# Substitutions in a nanobody designed against YbeY

The target is the endoribonuclease YbeY from Gammaproteobacteria.

Target sequence: MNNIEIQAVFESAGQPDQQQIQLWVDTALDDYGQDTEIVVRIVDEQESAELNEQYRHKSGPTNILSFPVDVPEGIELDLLGDLVICAPVVEKEALEQDKLLAHHWAHIIVHGVLHLLGYDHIDDDEAELMENKEIAILNKLHINNPYTEVNDK

Starting nanobody, numbered sequentially along the chain: EVQLVESGGGVVQPGGSLRLSCAASGFIISFAFMYWYRQAAGIERELIASINRVGGTKYVDSVKGRFTISRDNSENTMYLQMNSLRAEDTGLYYCAKGFKVMGWDGPDGPINIDVWGQGTLVTVSS

Predicted starting complex, target first:
Amino acid sequence: MNNIEIQAVFESAGQPDQQQIQLWVDTALDDYGQDTEIVVRIVDEQESAELNEQYRHKSGPTNILSFPVDVPEGIELDLLGDLVICAPVVEKEALEQDKLLAHHWAHIIVHGVLHLLGYDHIDDDEAELMENKEIAILNKLHINNPYTEVNDK
Amino acid sequence: EVQLVESGGGVVQPGGSLRLSCAASGFIISFAFMYWYRQAAGIERELIASINRVGGTKYVDSVKGRFTISRDNSENTMYLQMNSLRAEDTGLYYCAKGFKVMGWDGPDGPINIDVWGQGTLVTVSS
């Protein structure tokens, strides 16, 4: 069973609780084959923007940043890293995309866990692989494919 | 102490092969993101290959199909199999341990290297 530390530095209605995050992370790591440790930090737009600029050199807040752990000397535990999630951005996106907030949170966290494992989406082949894995994980959680196309009007 | 030690460099003819090794100590190699870089004379080090926690690999276009990164977790060692070597592959080859910050959309952050190996020289000459 994976160990998850939640640091809710920012709080708002609709944020997932420990039990929900545990379920989503455990489901995303089902195929990984060993127990891990992850920190989930929930922040406001200011902290998100500061970290986004510092570590990605991009301005403004973002929904999630994935910080793989810098493997410490002498540590034999599998520490995956930190997910830093900007709750206001996640809430805005769920409203704009007409998604259930809990489903969008689940997708965000699953996406972040896959990044901590090293999955990426920079080229088309990588993106397809990662998206297919997200779809499969979310399906186990009874969440519909989040990548269904918007109407082609 | 976290250390990376490369070996296996040498002189080889164009079209030849070499296998580089990177022995890791002070950490578990499979828990880290590992990289190979190379440096030709007068040029900055360039990333050429990476391997992630699940064994997923990436290569720059100039080596794709010719080089293979792998690791042996029981030996705590990473490898770079280099085939079909060309004169432009001449340089110092470094293994490295690091990380990058990833996001939902757009490019990842730059790779932050924690530890470099000392480098091993590969010379491709006829």

Every structure and outcome described here is computed, and none is measured.

1. The first variant combines I28M in CDR1 with D105Y in CDR3, and predicted affinity rises over the starting design. Y105 keeps the backbone hydrogen bond that the aspartate makes to target R56, while its longer, neutral side chain packs against target E93 and hydrogen-bonds to it. Tyrosine plausibly suits this acidic neighbor better than another carboxylate does. M28 has no steady contact, whereas I28 rests against target E76. The binder's N-terminus also leaves target E73, and its R53 gains hydrogen bonds to the backbone of target L80 and L116. Neither substitution can be credited alone. Both are carried forward into the reference, the best design so far, on which the next variant is built.

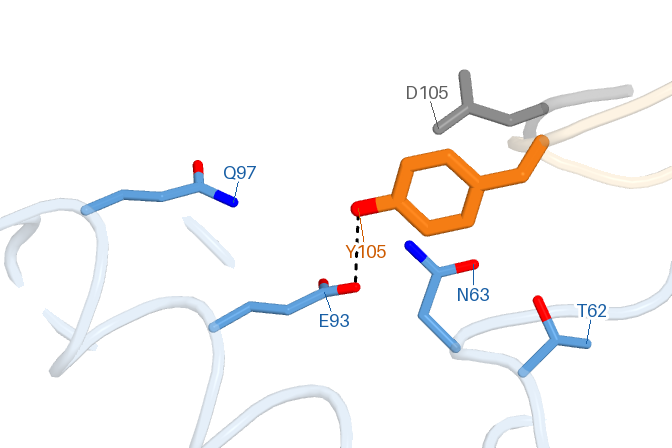
D105Y, with the old side chain in gray, the new one in orange, and target T62, N63, E93 and Q97 in blue. Dashes in these pictures mark polar contacts in a single prediction; the description keeps to bonds found in a majority of the models.

2. F27L in CDR1 and G106A in CDR3 together give a large predicted loss, so the reference stands. Position 27 goes from no steady contact to grazing target V71 and E73, and position 106 only brushes the target near R56 in either form. Binder Y105 stops packing against target E93, but these modest changes hardly explain the size of the loss. The loop may need glycine's backbone freedom, or F27 may support the nanobody's own structure.

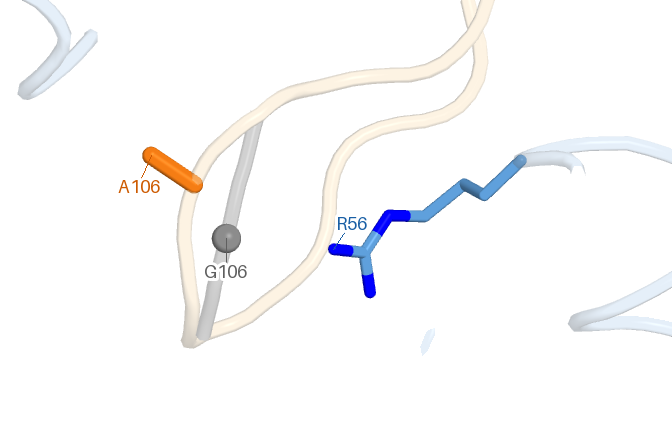
G106A beside target R56.

3. With G26N in CDR1 and R53F in CDR2, predicted affinity falls sharply, and both are discarded. The variant cannot be placed reliably on the target, so only the old contacts offer clues. G26 has no steady partner, but R53 lies against target L80 and L117 and hydrogen-bonds to the backbone of L80 and L116. A phenyl ring cannot donate such bonds, which makes R53F the likelier cause.

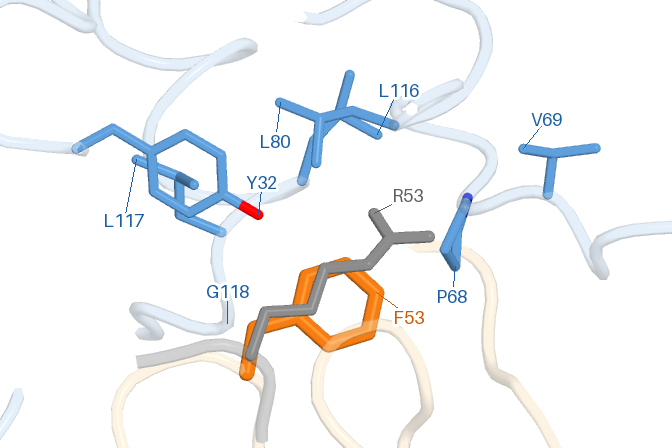
R53F among target residues including P68, L80, L116 and L117.

4. R53K in CDR2 is paired with F99A in CDR3. Predicted affinity decreases greatly, and the reference is retained. Again the model finds no dependable binding arrangement. Lysine preserves the charge of R53 but lacks its flat guanidinium group, which can bridge backbone carbonyls. Alanine removes the ring that lies against target P68 and V69. Either change could be responsible.

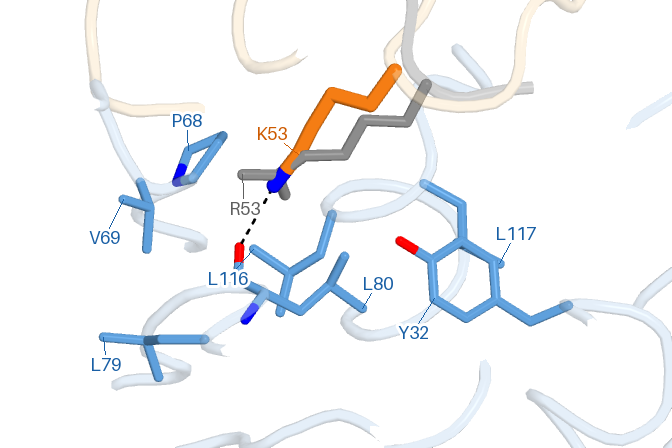
R53K with target residues including L79, L80, L116 and L117.

5. Combining F33L in CDR1 with W104T in CDR3 produces a large predicted loss, and neither is kept. Binder W104 fits against target N63, I64, H107, I108 and H111. Threonine hydrogen-bonds to N63 and still touches H111, but no longer reaches the rest. Likewise, binder L33 keeps target P68 and gives up G118. The smaller side chains probably leave surface uncovered that the new hydrogen bond cannot make up for.

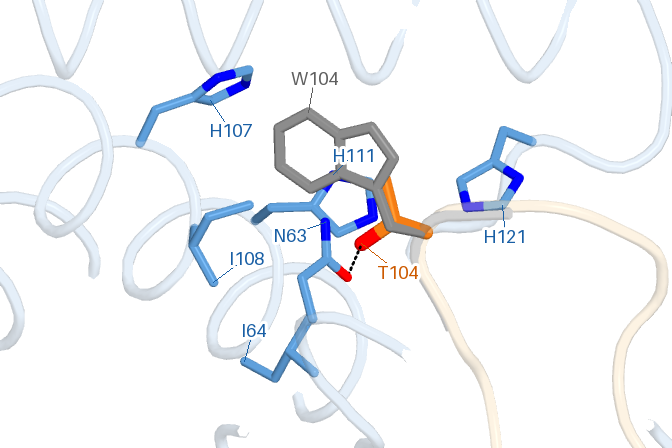
W104T with target N63, I64, H107, I108, H111 and H121.

6. This variant carries V54T in CDR2 and F99L in CDR3. Its predicted affinity falls far below that of the reference, which stays in place. The modelled complex is too uncertain to show new contacts. In the reference, V54 sits among target Y32, L117 and Y119, where a threonine hydroxyl might be buried without a partner. Leucine at 99 may also cover target P68 and V69 less well than a flat ring does.

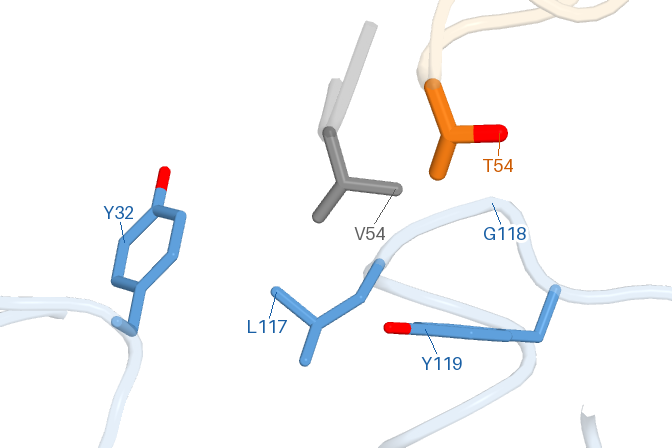
V54T next to target Y32, L117, G118 and Y119.

7. F99W is made alone in CDR3, and predicted affinity increases. Tryptophan preserves the packing against target P68 and V69 and extends it to Y55. Other binder residues gain packing too: F33 with target L117, Y105 with target N63, and P107 with target K58. The larger ring appears to span this surface better and may help settle the surrounding loops. This variant, carrying I28M, F99W and D105Y, becomes the reference.

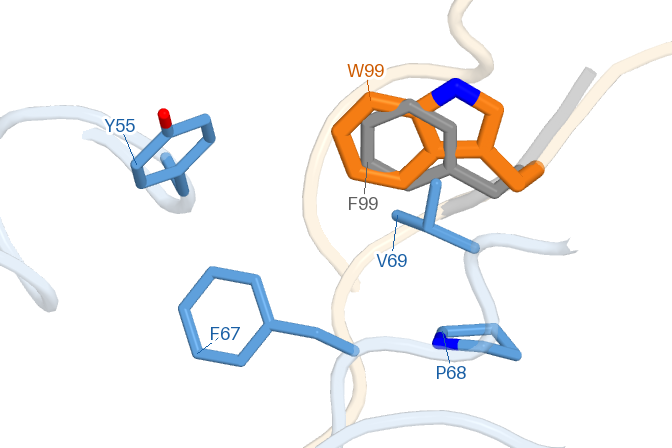
F99W with target Y55, F67, P68 and V69.

8. The CDR3 substitutions W99Y and Y105E bring a steep predicted loss and are dropped. Y99 holds target P68 but loses Y55 and V69. E105 retains the backbone hydrogen bond to target R56, yet loses the packing against target N63 and the hydrogen bond to E93. Reduced ring coverage and a negative charge near E93 are both plausible causes.

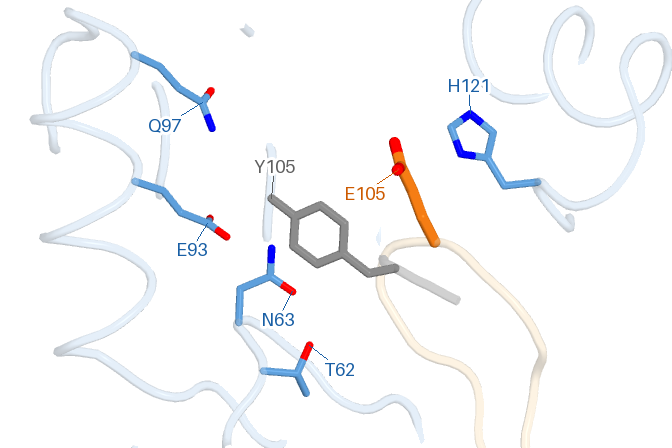
Y105E with target T62, N63, E93, Q97 and H121.

9. When G26H in CDR1 accompanies M102Q in CDR3, predicted affinity decreases, leaving the reference unchanged. H26 merely skims target E73, where glycine has no lasting contact. Q102 maintains the backbone pairing with target S66 and adds a hydrogen bond to target H115, but loses methionine's packing against target P68. This suggests that nonpolar contact is worth more here than the added bond, although H26 may share the cost.

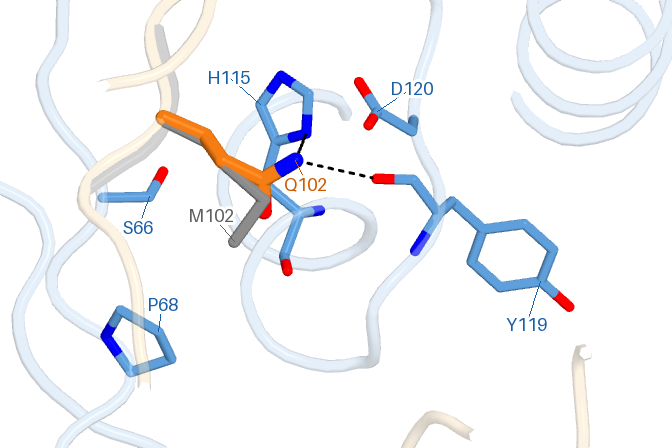
M102Q near target S66, P68, H115, Y119 and D120.

10. N52Q, a single substitution in CDR2, causes a large predicted loss and is not adopted. N52 packs against target G118 and hydrogen-bonds to its backbone. Glutamine, one methylene longer, keeps only the packing. The backbone pairing with target L117 shifts from binder R53 to V54, while binder F33 loses target L117 and W99 loses target V69. Asparagine's length seems to set the alignment of CDR2 on the target.

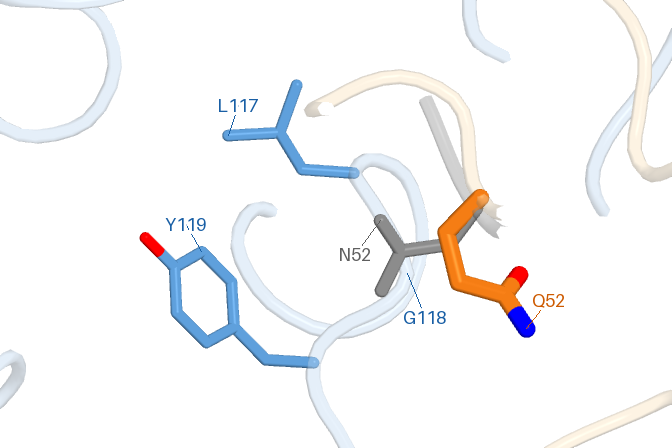
N52Q beside target L117, G118 and Y119.

11. F31S in CDR1 is tested with G109D in CDR3. Predicted affinity falls steeply, and the reference stands. Serine gives up the ring's packing against target Y32 and D78 and only grazes V71. D109 turns a faint contact with target R56 into a salt bridge, but binder W99 loses target P68 and V69, and G103 loses its bond to target H121. The new charge pair evidently cannot offset the missing ring, the disturbed CDR3, or both.

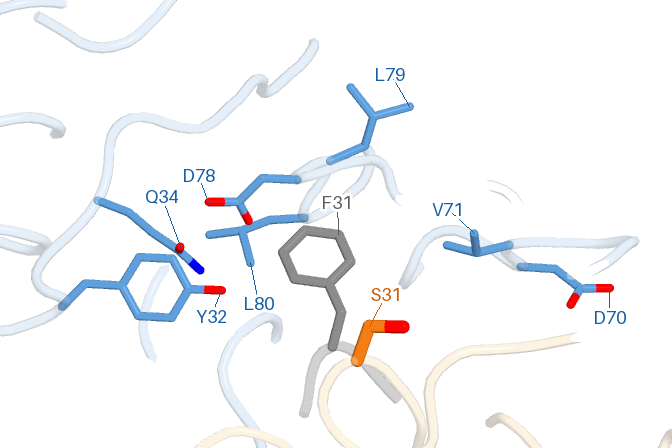
F31S among target residues including Y32, V71 and D78.

12. R53Y alone, in CDR2, gives a large predicted loss, so arginine stays. Tyrosine packs against target L80, L116 and L117, but arginine's hydrogen bonds to the backbone of P68, L80 and L116 disappear, as does the backbone pairing with L117. Binder W99 and Y105 also lose packing. Consistent with the phenylalanine and lysine variants, this suggests that the site needs arginine's hydrogen-bonding geometry, beyond bulk or charge.

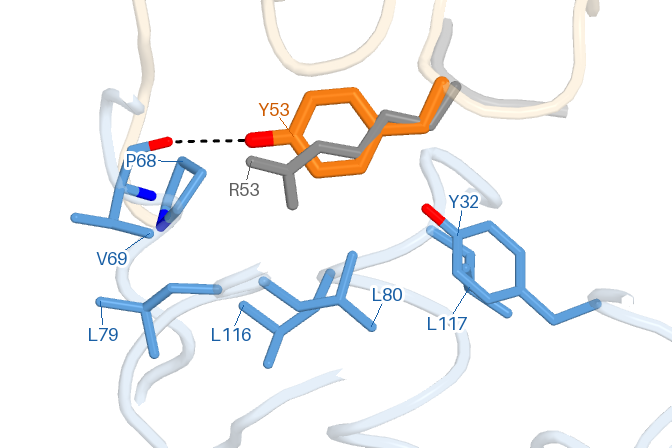
R53Y with target residues including P68, L80, L116 and L117.

13. With F33W in CDR1 and G103Q in CDR3, predicted affinity decreases sharply, and the pair is set aside. W33 keeps target P68 and G118 but loses L117. Q103 reaches target R56, L65 and T62, yet forfeits glycine's backbone hydrogen bond to H115. Binder R53 loses its backbone pairing with target L117, and W99 leaves target P68 and V69. The added bulk at either position may displace neighboring contacts.

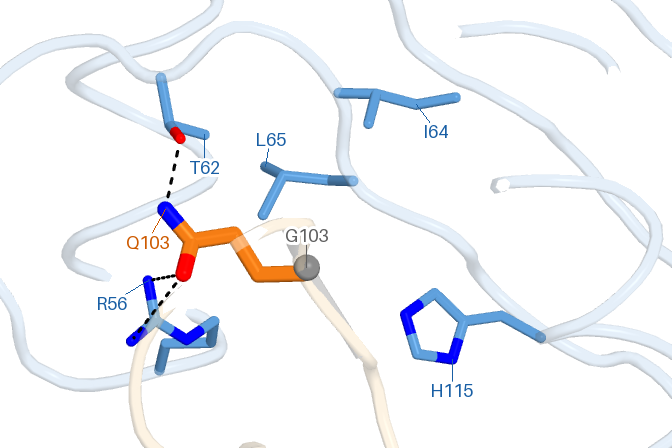
G103Q with target R56, T62, I64, L65 and H115.

14. G26Y in CDR1 and P107Y in CDR3 result in a large predicted loss, and neither is carried forward. Y26 gains a backbone hydrogen bond to target E73. P107 packs against target K58 and bonds through its backbone to R56, whereas Y107 only brushes target D120 and I122. Binder W99 again loses target P68 and V69. Proline's rigidity may help hold CDR3 in shape, though its effect is not isolated.

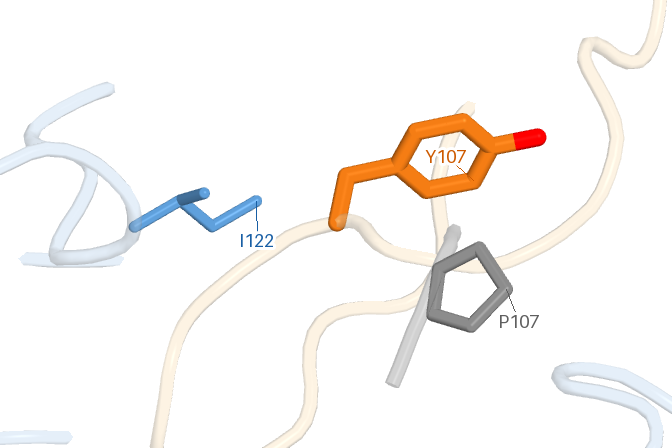
P107Y near target I122, with the old binder laid onto the new pose.

15. S30N in CDR1 leaves predicted affinity essentially unchanged. Serine lightly touches target Y32, and asparagine adds only an equally faint contact with target Q34. The position probably lies too near the edge of the interface for this exchange of small polar residues to matter. The reference keeps S30.

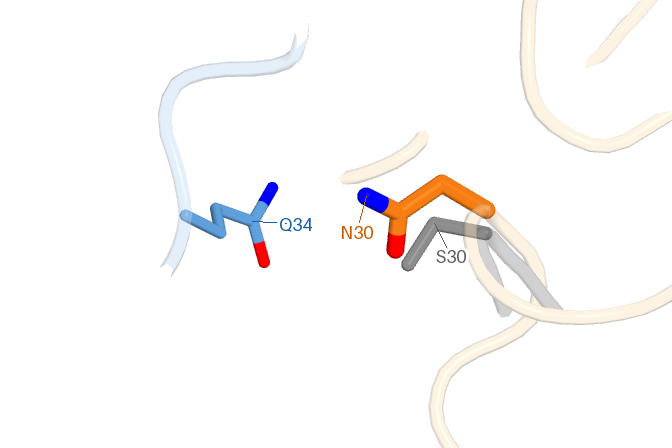
S30N beside target Q34.

The best design overall is variant 7, with I28M, F99W and D105Y, and it shows a large predicted gain over the starting nanobody.

Final sequence: EVQLVESGGGVVQPGGSLRLSCAASGFMISFAFMYWYRQAAGIERELIASINRVGGTKYVDSVKGRFTISRDNSENTMYLQMNSLRAEDTGLYYCAKGWKVMGWYGPDGPINIDVWGQGTLVTVSS

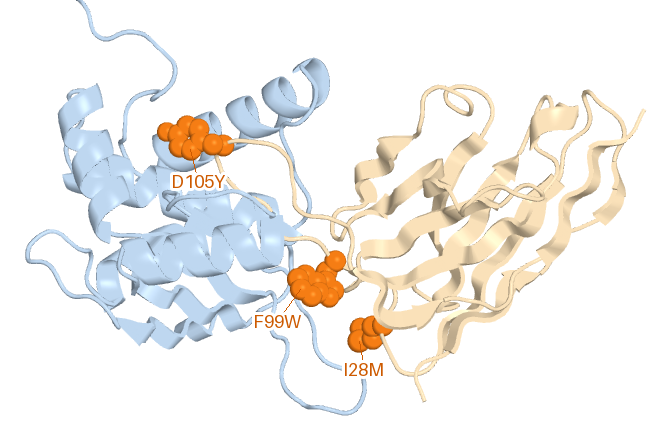
The final complex, with the target in pale blue, the binder in pale orange, and side chains that differ from the start as orange spheres.

The predictions favor a binder that combines broad aromatic packing with closely fitted hydrogen bonds to YbeY's backbone. In CDR3, tryptophan at 99 spans target Y55, P68 and V69, and it provides the only predicted gain traced to one substitution. Paired variants suggest keeping a large aromatic at 104 against target H107, I108 and H111, tyrosine at 105 beside target E93, and nonpolar methionine at 102. In CDR2, single substitutions support asparagine at 52 and arginine at 53 as partners for the target backbone. Binder F31, F33 and V54 supply the surrounding hydrophobic packing. Binder K58, K97 and K100 form salt bridges with target E126, D70 and D120, respectively, although no variant tests them.

The predictions disfavor replacing N52 or R53, even with similar residues. Less certainly, they argue against shrinking the interface aromatics, placing an acid at 105, or replacing the glycines and P107 in CDR3. A new hydrogen bond or salt bridge is unlikely to raise predicted affinity if it costs these central contacts.